# Minibinder mutations against a Vibrio AraC-type protein

The target, an AraC-type DNA-binding domain-containing protein from Vibrio: MEMNTPEAQQWKERIDSILNDAISSGEKIHMPWLVEQLAYPNRKKLERDFRRYLDTTYCEYLNKMRLHIASRMLCHENVSVKAVALSSGYQNPATFCNAFKRVFGTGPSQYRTEMIEHFHQYGCPYANGICKKKLN

The starting minibinder: SLLDRPEVVNVGGKEMTLKEIIEAMAKQSGKTPEEIAEIIERMLKDGLTVNFFIYEMNGKPDIIMVPTKKPIETKDFGLMVVKKA

Co-folded model of the target and the binder:
Amino acid sequence: MEMNTPEAQQWKERIDSILNDAISSGEKIHMPWLVEQLAYPNRKKLERDFRRYLDTTYCEYLNKMRLHIASRMLCHENVSVKAVALSSGYQNPATFCNAFKRVFGTGPSQYRTEMIEHFHQYGCPYANGICKKKLN
Amino acid sequence: SLLDRPEVVNVGGKEMTLKEIIEAMAKQSGKTPEEIAEIIERMLKDGLTVNFFIYEMNGKPDIIMVPTKKPIETKDFGLMVVKKA
Repeated sequence: MEMNTPEAQQWKERIDSILNDAISSGEKIHMPWLVEQLAYPNRKKLERDFRRYLDTTYCEYLNKMRLHIASRMLCHENVSVKAVALSSGYQNPATFCNAFKRVFGTGPSQYRTEMIEHFHQYGCPYANGICKKKLN
Repeated sequence: SLLDRPEVVNVGGKEMTLKEIIEAMAKQSGKTPEEIAEIIERMLKDGLTVNFFIYEMNGKPDIIMVPTKKPIETKDFGLMVVKKA
């Protein structure tokens, strides 16, 4: 494992930049596309470098990134679950909901309700305006 | 004290303590570490578990705080679970 080396950090920054820009722009992210963006010789080499530098797979890494983006969006505004899924890079809301529930233990809708309620009651750990509770 | 807890979570081959997580959240939110710790302590006092998901992006930690009634059990994620002592 070559984690925490200058080489690994530089490699990770390159990956993060490409993936984050693609998610923000609505680009379809899949392995052949990423191989091309990085000018890698093939998928096998790229998967090996995910293991080498990050101790993870491409799929796990992308899933983690998307779900972190989504979890922040769910706490901020009354954006539909479908819109959060699309904005965080999922093509299918059902796939998003399943992946989200697998990681967080609850679906995105219930997650949003509970987090907003808890942060209102105990204090919001995020920057101003993120944790506003919608009042009826 | 939350700041003295010895547990670590591995994030990108680097270990983080709860103190470091609190300091990073304070930095990303514009709050003080003391303000973040007080929020956590209030949640723990009422019987919640406080789960932290840590993701490193562009050399910076991105931290999500998730208070729940039961601990989250997720593999292959930067997860620190904080319960009342």

The site spans the target's helical residues around H68 and F104 and its C-terminal stretch around Y122 and P125. The binder meets it with two helices, strands and loops. All structures and binding changes here come from a computational model, not from measurement.

## R42->M, L48->S, I72->K

Which way does binding move with R42->M, L48->S and I72->K? It is predicted to deteriorate sharply.

Binder loop residue L48 rests against target H118 and Y122, while serine only grazes H118. Helix residue 42 loses its hydrogen bond to the target's Y122 backbone, and loop residue 72 leaves target F104 for G105. Uncovering these aromatic rings may be costly.

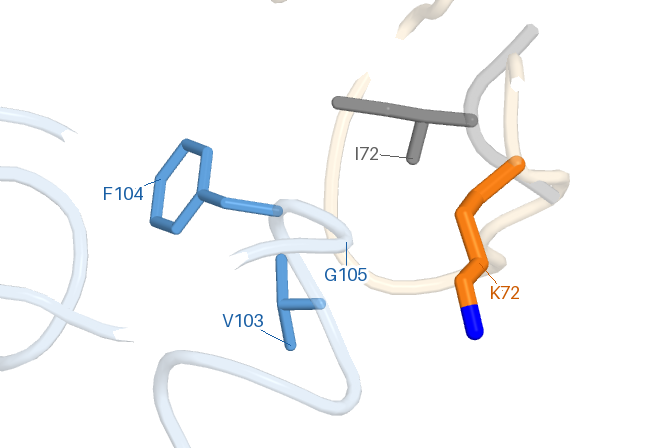
I72->K near target V103, F104 and G105, with the old side chain gray, the new one orange and target residues blue. Throughout, dashed lines are the polar contacts of just the one model drawn; only those that persist from model to model count as bonds in the text.

## K14->Y, E56->K, D62->E

True or false: K14->Y, E56->K and D62->E favor binding over the starting design? False; they are predicted to disfavor it strongly.

The binder shifts, and strand residue 56 loses its backbone hydrogen bond to target K12, possibly through repulsion between lysines. Binder E62 keeps the salt bridge to target R72, and Y14 finds no steady partner.

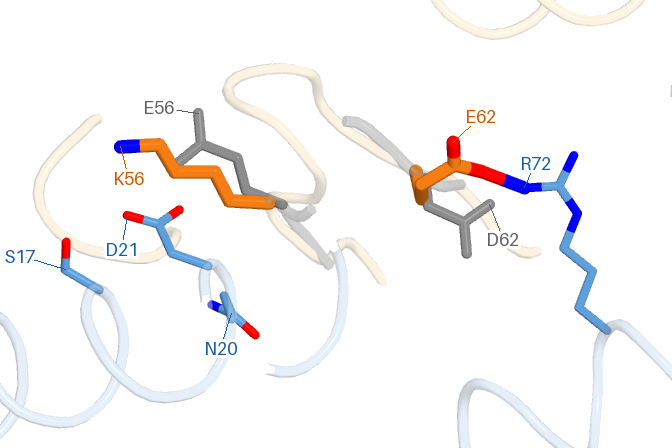
E56->K and D62->E with target S17, N20, D21 and R72, the old binder overlaid on the new pose.

## S29->G, T74->I, F77->Y

Are S29->G, T74->I and F77->Y worth making? Probably not; binding is predicted to fall.

Glycine removes the first helix's contact from position 29 to target Y126. In the binder's loop, I74 touches target V103 but cannot make threonine's hydrogen bond to its backbone. Binder Y77 leaves V103 and hydrogen-bonds to target H68, apparently without compensating.

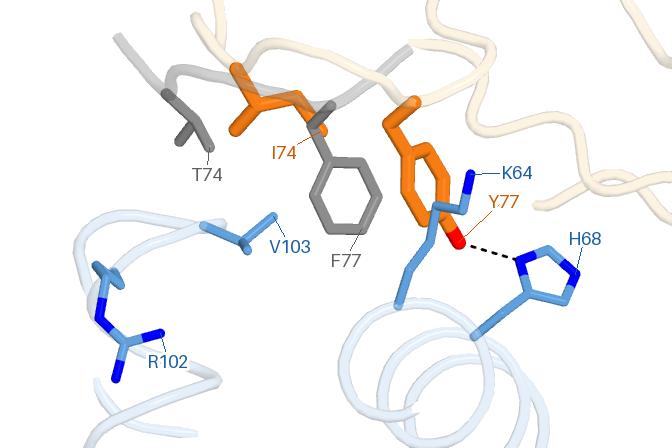
F77->Y and T74->I with target K64, H68, R102 and V103.

## L48->F, Y55->F, V66->T

Could L48->F, Y55->F and V66->T give a tighter hold? Yes, the modelled hold is tighter.

Binder F48 keeps leucine's partners, target H118 and Y122. Strand residue 55 loses its hydroxyl and its hydrogen bond to target Y61, settling against target H68 and R72. On the next strand, T66 is about valine's size but adds a hydrogen bond to target Y111. Any of these could contribute, and all carry forward.

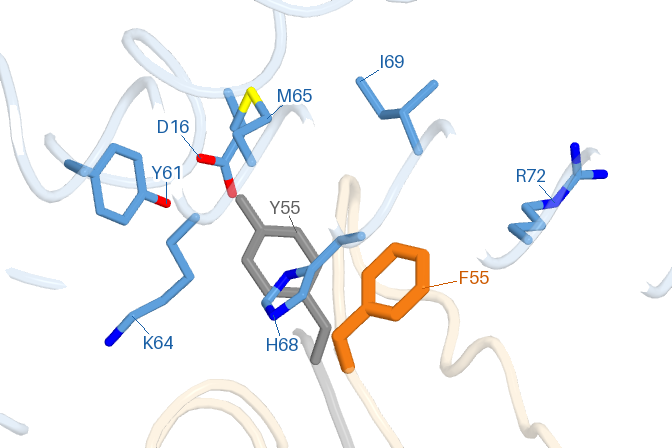
Y55->F among target Y61, K64, M65, H68 and R72.

## I36->P, R42->Y, F55->K

Do I36->P, R42->Y and F55->K leave the target bound more firmly than the best design so far does? No, much less firmly in the prediction.

Proline, which tends to disrupt helices, loses binder I36's contact with target P125. Binder Y42 touches target Y122 without arginine's hydrogen bond. The pose shifts, and binder K55 lies against target N20, away from the ring's former seat on H68.

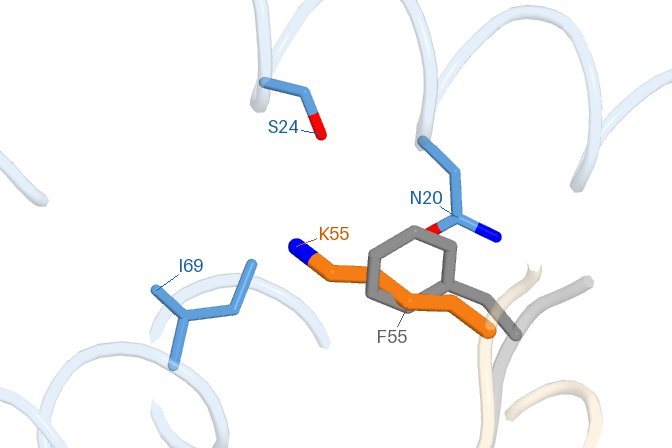
F55->K with target N20, S24 and I69, the old binder overlaid on the new pose.

## F55->T, M65->D, F77->T

In which direction do F55->T, M65->D and F77->T move binding? Steeply downward, by prediction.

The model cannot place this binder reliably, so its new contacts are unknown. Three hydrophobic side chains become small and polar. One is binder strand residue M65, which lies against target P125, a surface likely to suit a charge poorly.

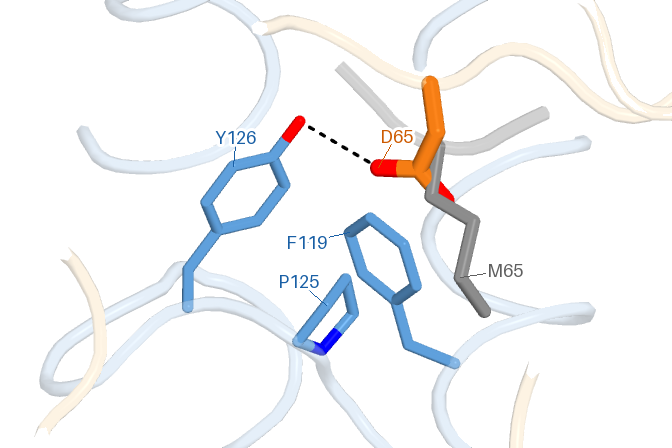
M65->D with target F119, P125 and Y126.

## S29->G, P67->S, F77->L

True or false: S29->G, P67->S and F77->L improve on the best design so far? False; predicted binding weakens.

Binder P67 nestles among target M115, H118 and F119. Serine exchanges that packing for a hydrogen bond to H118, plausibly a poor trade. Binder G29 only brushes target Y126, and L77 leaves the target patch around V103 and F104.

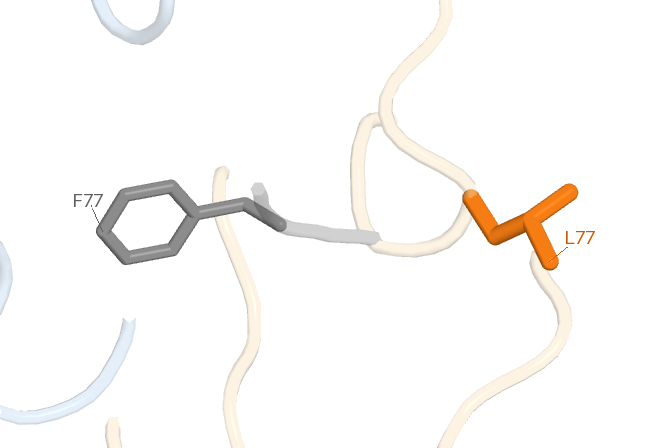
F77->L, the old binder overlaid on the new pose, with no target residue close enough to draw.

## I39->Y, D46->Q, F55->V

Is it worth trying I39->Y, D46->Q and F55->V? Probably not; a large drop in binding is predicted.

On the second helix, Y39 gains a hydrogen bond to target H118, but Q46 loses aspartate's bond to target Y122. Binder V55 still touches target H68 but no longer reaches R72. Both losses may matter.

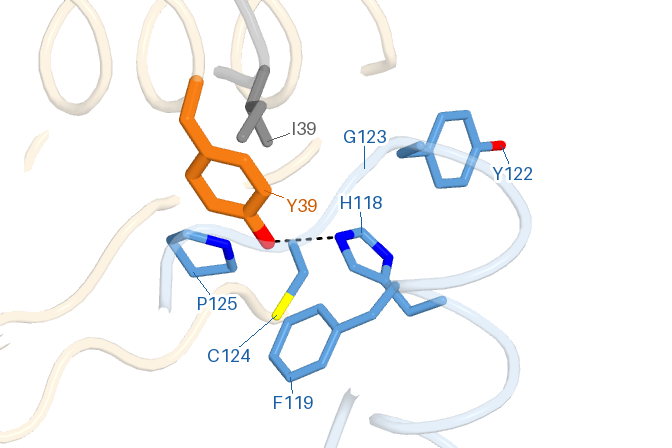
I39->Y with target H118, F119 and Y122 through P125.

## I39->W, F53->M, T66->L

Might I39->W, F53->M and T66->L tighten the grip? No, the computed grip is far looser.

Binder W39 extends to target P125 and hydrogen-bonds to the Y122 backbone. However, strand residue 53 loses target V103, and binder L66 cannot hydrogen-bond to target Y111. As with Y39, binder M43 loses target F119, suggesting that bulk at 39 disturbs neighboring packing.

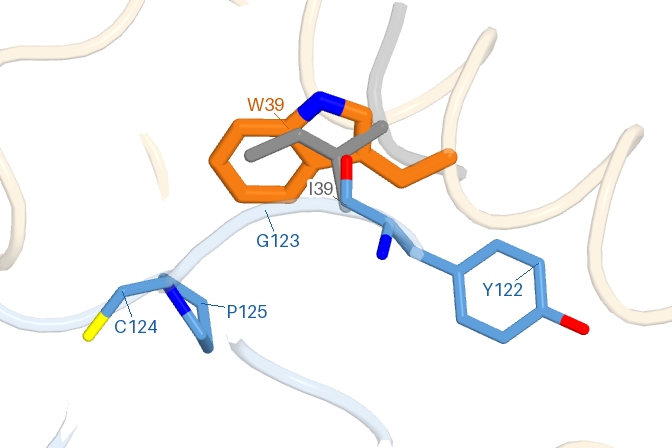
I39->W with target Y122, G123, C124 and P125.

## G13->N, F53->W, F77->T

Is the target held more firmly with G13->N, F53->W and F77->T? No, it is predicted to be held less firmly.

Binder loop residue N13 hydrogen-bonds to target Q9, and W53 retains target V103 and F104. Binder T77 swaps hydrophobic packing for hydrogen bonds to target K64. These contacts offer no clear explanation.

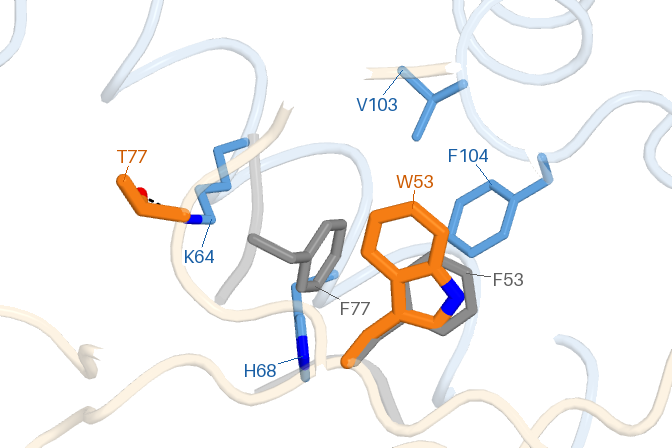
F77->T and F53->W with target K64, H68, V103 and F104, the old binder overlaid on the new pose.

## F48->L, F55->Y, D62->S

How does binding respond to F48->L, F55->Y and D62->S? The model has it deteriorating.

Binder L48 keeps the same partners, and Y55 regains its hydrogen bond to target Y61. Strand residue S62 hydrogen-bonds to target H68 and R72, but being neutral, it forfeits the salt bridge. That loss or the restored hydroxyl at 55 could be responsible.

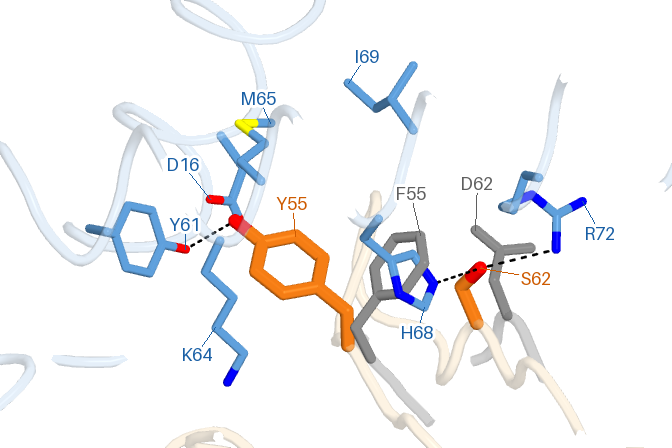
F55->Y and D62->S with target Y61, K64, M65, H68 and R72.

## F55->H, D76->L, F77->N

True or false: F55->H, D76->L and F77->N favor binding? False; the prediction is weaker binding.

Binder loop residue 76 loses its salt bridge to target R102 and moves toward target Y61, while binder N77 reaches target K12 and D16. The more polar H55 leaves target H68 for I69. In this shifted pose, binder F53 loses target V103 and F104, which may outweigh the new contacts.

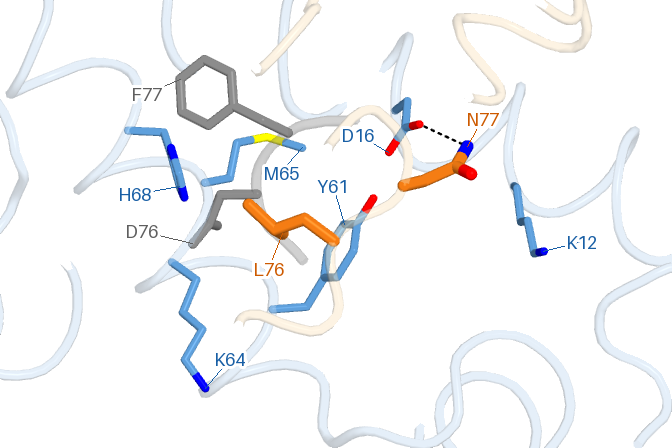
F77->N and D76->L with target K12, D16, Y61, K64 and H68, the old binder overlaid on the new pose.

## F48->L, K75->G, F77->K

Would F48->L, K75->G and F77->K be worthwhile? Probably, yes. A gain in binding is predicted.

Binder L48 still covers target H118 and Y122. G75 makes no steady contact, and K77 gives up phenylalanine's packing, merely brushing target D55. Elsewhere, binder T74 hydrogen-bonds to the target's V103 backbone, and binder N58 to target N20. The loop may settle better, though the mutated residues' own contacts do not explain the gain. All three carry forward.

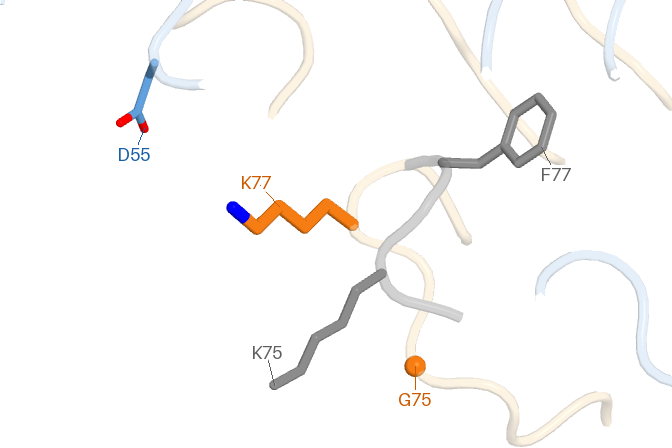
F77->K and K75->G with target D55, the old binder overlaid on the new pose.

## F55->Y, T66->V, G75->K

Can F55->Y, T66->V and G75->K strengthen the hold? No, the modelled hold is much looser.

Binder F55 now lies against target Y61, K64, M65 and H68, and tyrosine keeps only the last two. Binder V66 loses the hydrogen bond to target Y111, while K75 makes no steady contact. These reversions support the earlier mutations as a group without singling one out.

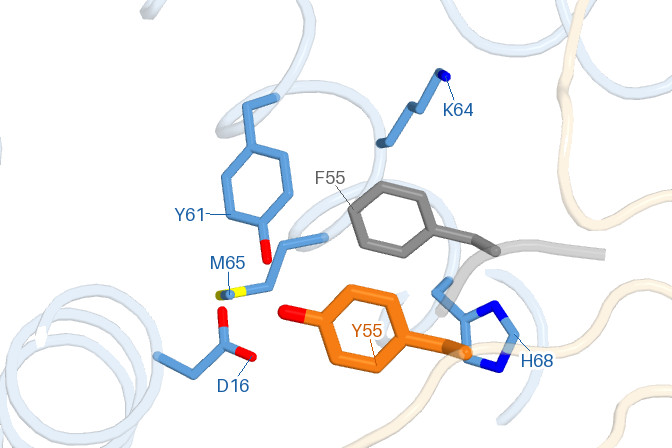
F55->Y with target D16, Y61, K64, M65 and H68.

## G13->W, Q28->W, D62->Q

Do G13->W, Q28->W and D62->Q secure the target more firmly than the best design so far? No, less firmly according to the model.

Binder W13 spreads over the target's N-terminal region, while helix residue W28 finds no steady partner. Binder Q62 reduces the salt bridge with target R72 to a hydrogen bond, again suggesting that the charge helps.

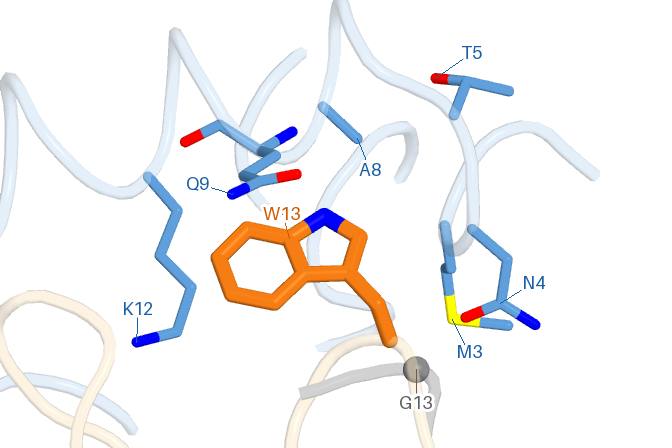
G13->W with target M3, N4, A8, Q9 and K12, the old binder overlaid on the new pose.

## G13->D, R42->K, I63->V

Which way do G13->D, R42->K and I63->V push binding? Neither way; predicted binding stays about level.

Binder D13 touches target M3 and N4, and strand residue 63 remains peripheral. Binder K42 loses the hydrogen bond to the target's Y122 backbone, so that bond may be dispensable or offset. The best design so far stays unchanged.

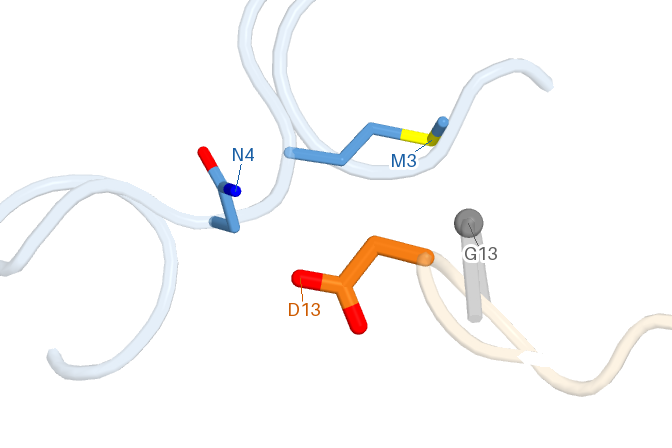
G13->D with target M3 and N4.

## I36->D, E56->P, N58->L

True or false: I36->D, E56->P and N58->L help binding? False; they are expected to weaken it.

Charged binder D36 leaves target P125, and the first helix loses contact with target Y126. Binder P56 trades the backbone bond to target K12 for one to Y61. Loop residue L58 loses the hydrogen bond to target N20. The lost packing around P125 and Y126 is a plausible cause.

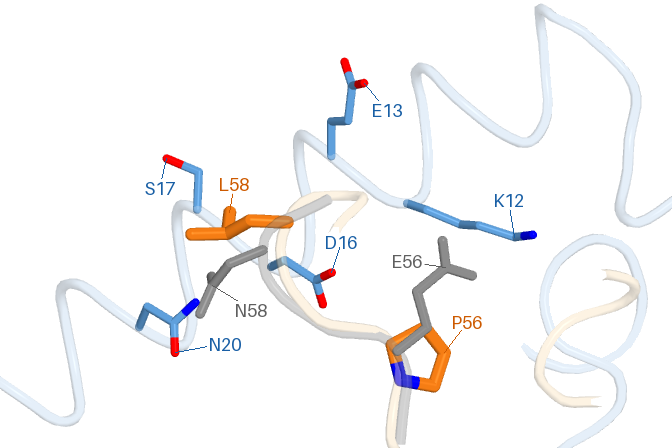
N58->L and E56->P with target K12, D16, S17 and N20.

## G12->R, I54->P, N58->M

Are G12->R, I54->P and N58->M worth adopting? Not for binding; little change is expected.

Binder loop residue R12 reaches target M3, K12 and L54, while strand residue P54 stays marginal. Binder M58 keeps the backbone bond to target D16 and replaces the N20 hydrogen bond with packing, suggesting asparagine is not essential. None carries forward.

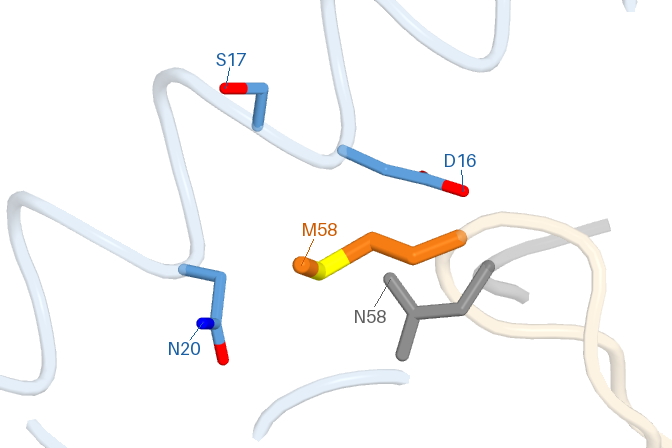
N58->M with target D16, S17 and N20.

## What this target wants

The best design overall carries Y55->F, V66->T, K75->G and F77->K. It is predicted to bind better than the start, with a confidently modelled interface.

Its sequence: SLLDRPEVVNVGGKEMTLKEIIEAMAKQSGKTPEEIAEIIERMLKDGLTVNFFIFEMNGKPDIIMTPTKKPIETGDKGLMVVKKA

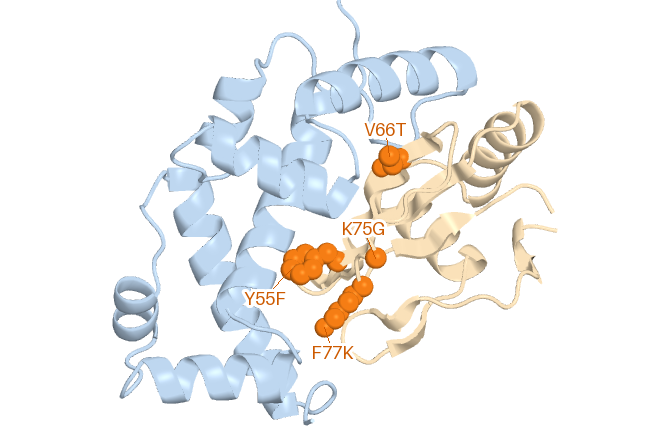
The final complex, with the target pale blue, the binder pale orange and side chains that differ from the start as orange spheres.

Because the mutations come in groups, each position's preference is an inference. The predictions favor hydrophobic binder residues against the target's C-terminal stretch: I36 and M65 on P125, M43 and leucine or phenylalanine at 48 on Y122, and P67 on F119. They also favor binder F53 on target V103 and F104, and binder F55 on target H68.

The favored polar partners are binder T66 for target Y111, binder D62 for target R72 and binder D46 for target Y122. Binder G75 and K77 do well together despite hardly touching the target.

The predictions argue against charges facing target P125, bulky rings at binder position 39, replacing binder F55 and neutralizing binder D62. Extra contacts from binder positions 12 and 13 bring no predicted gain.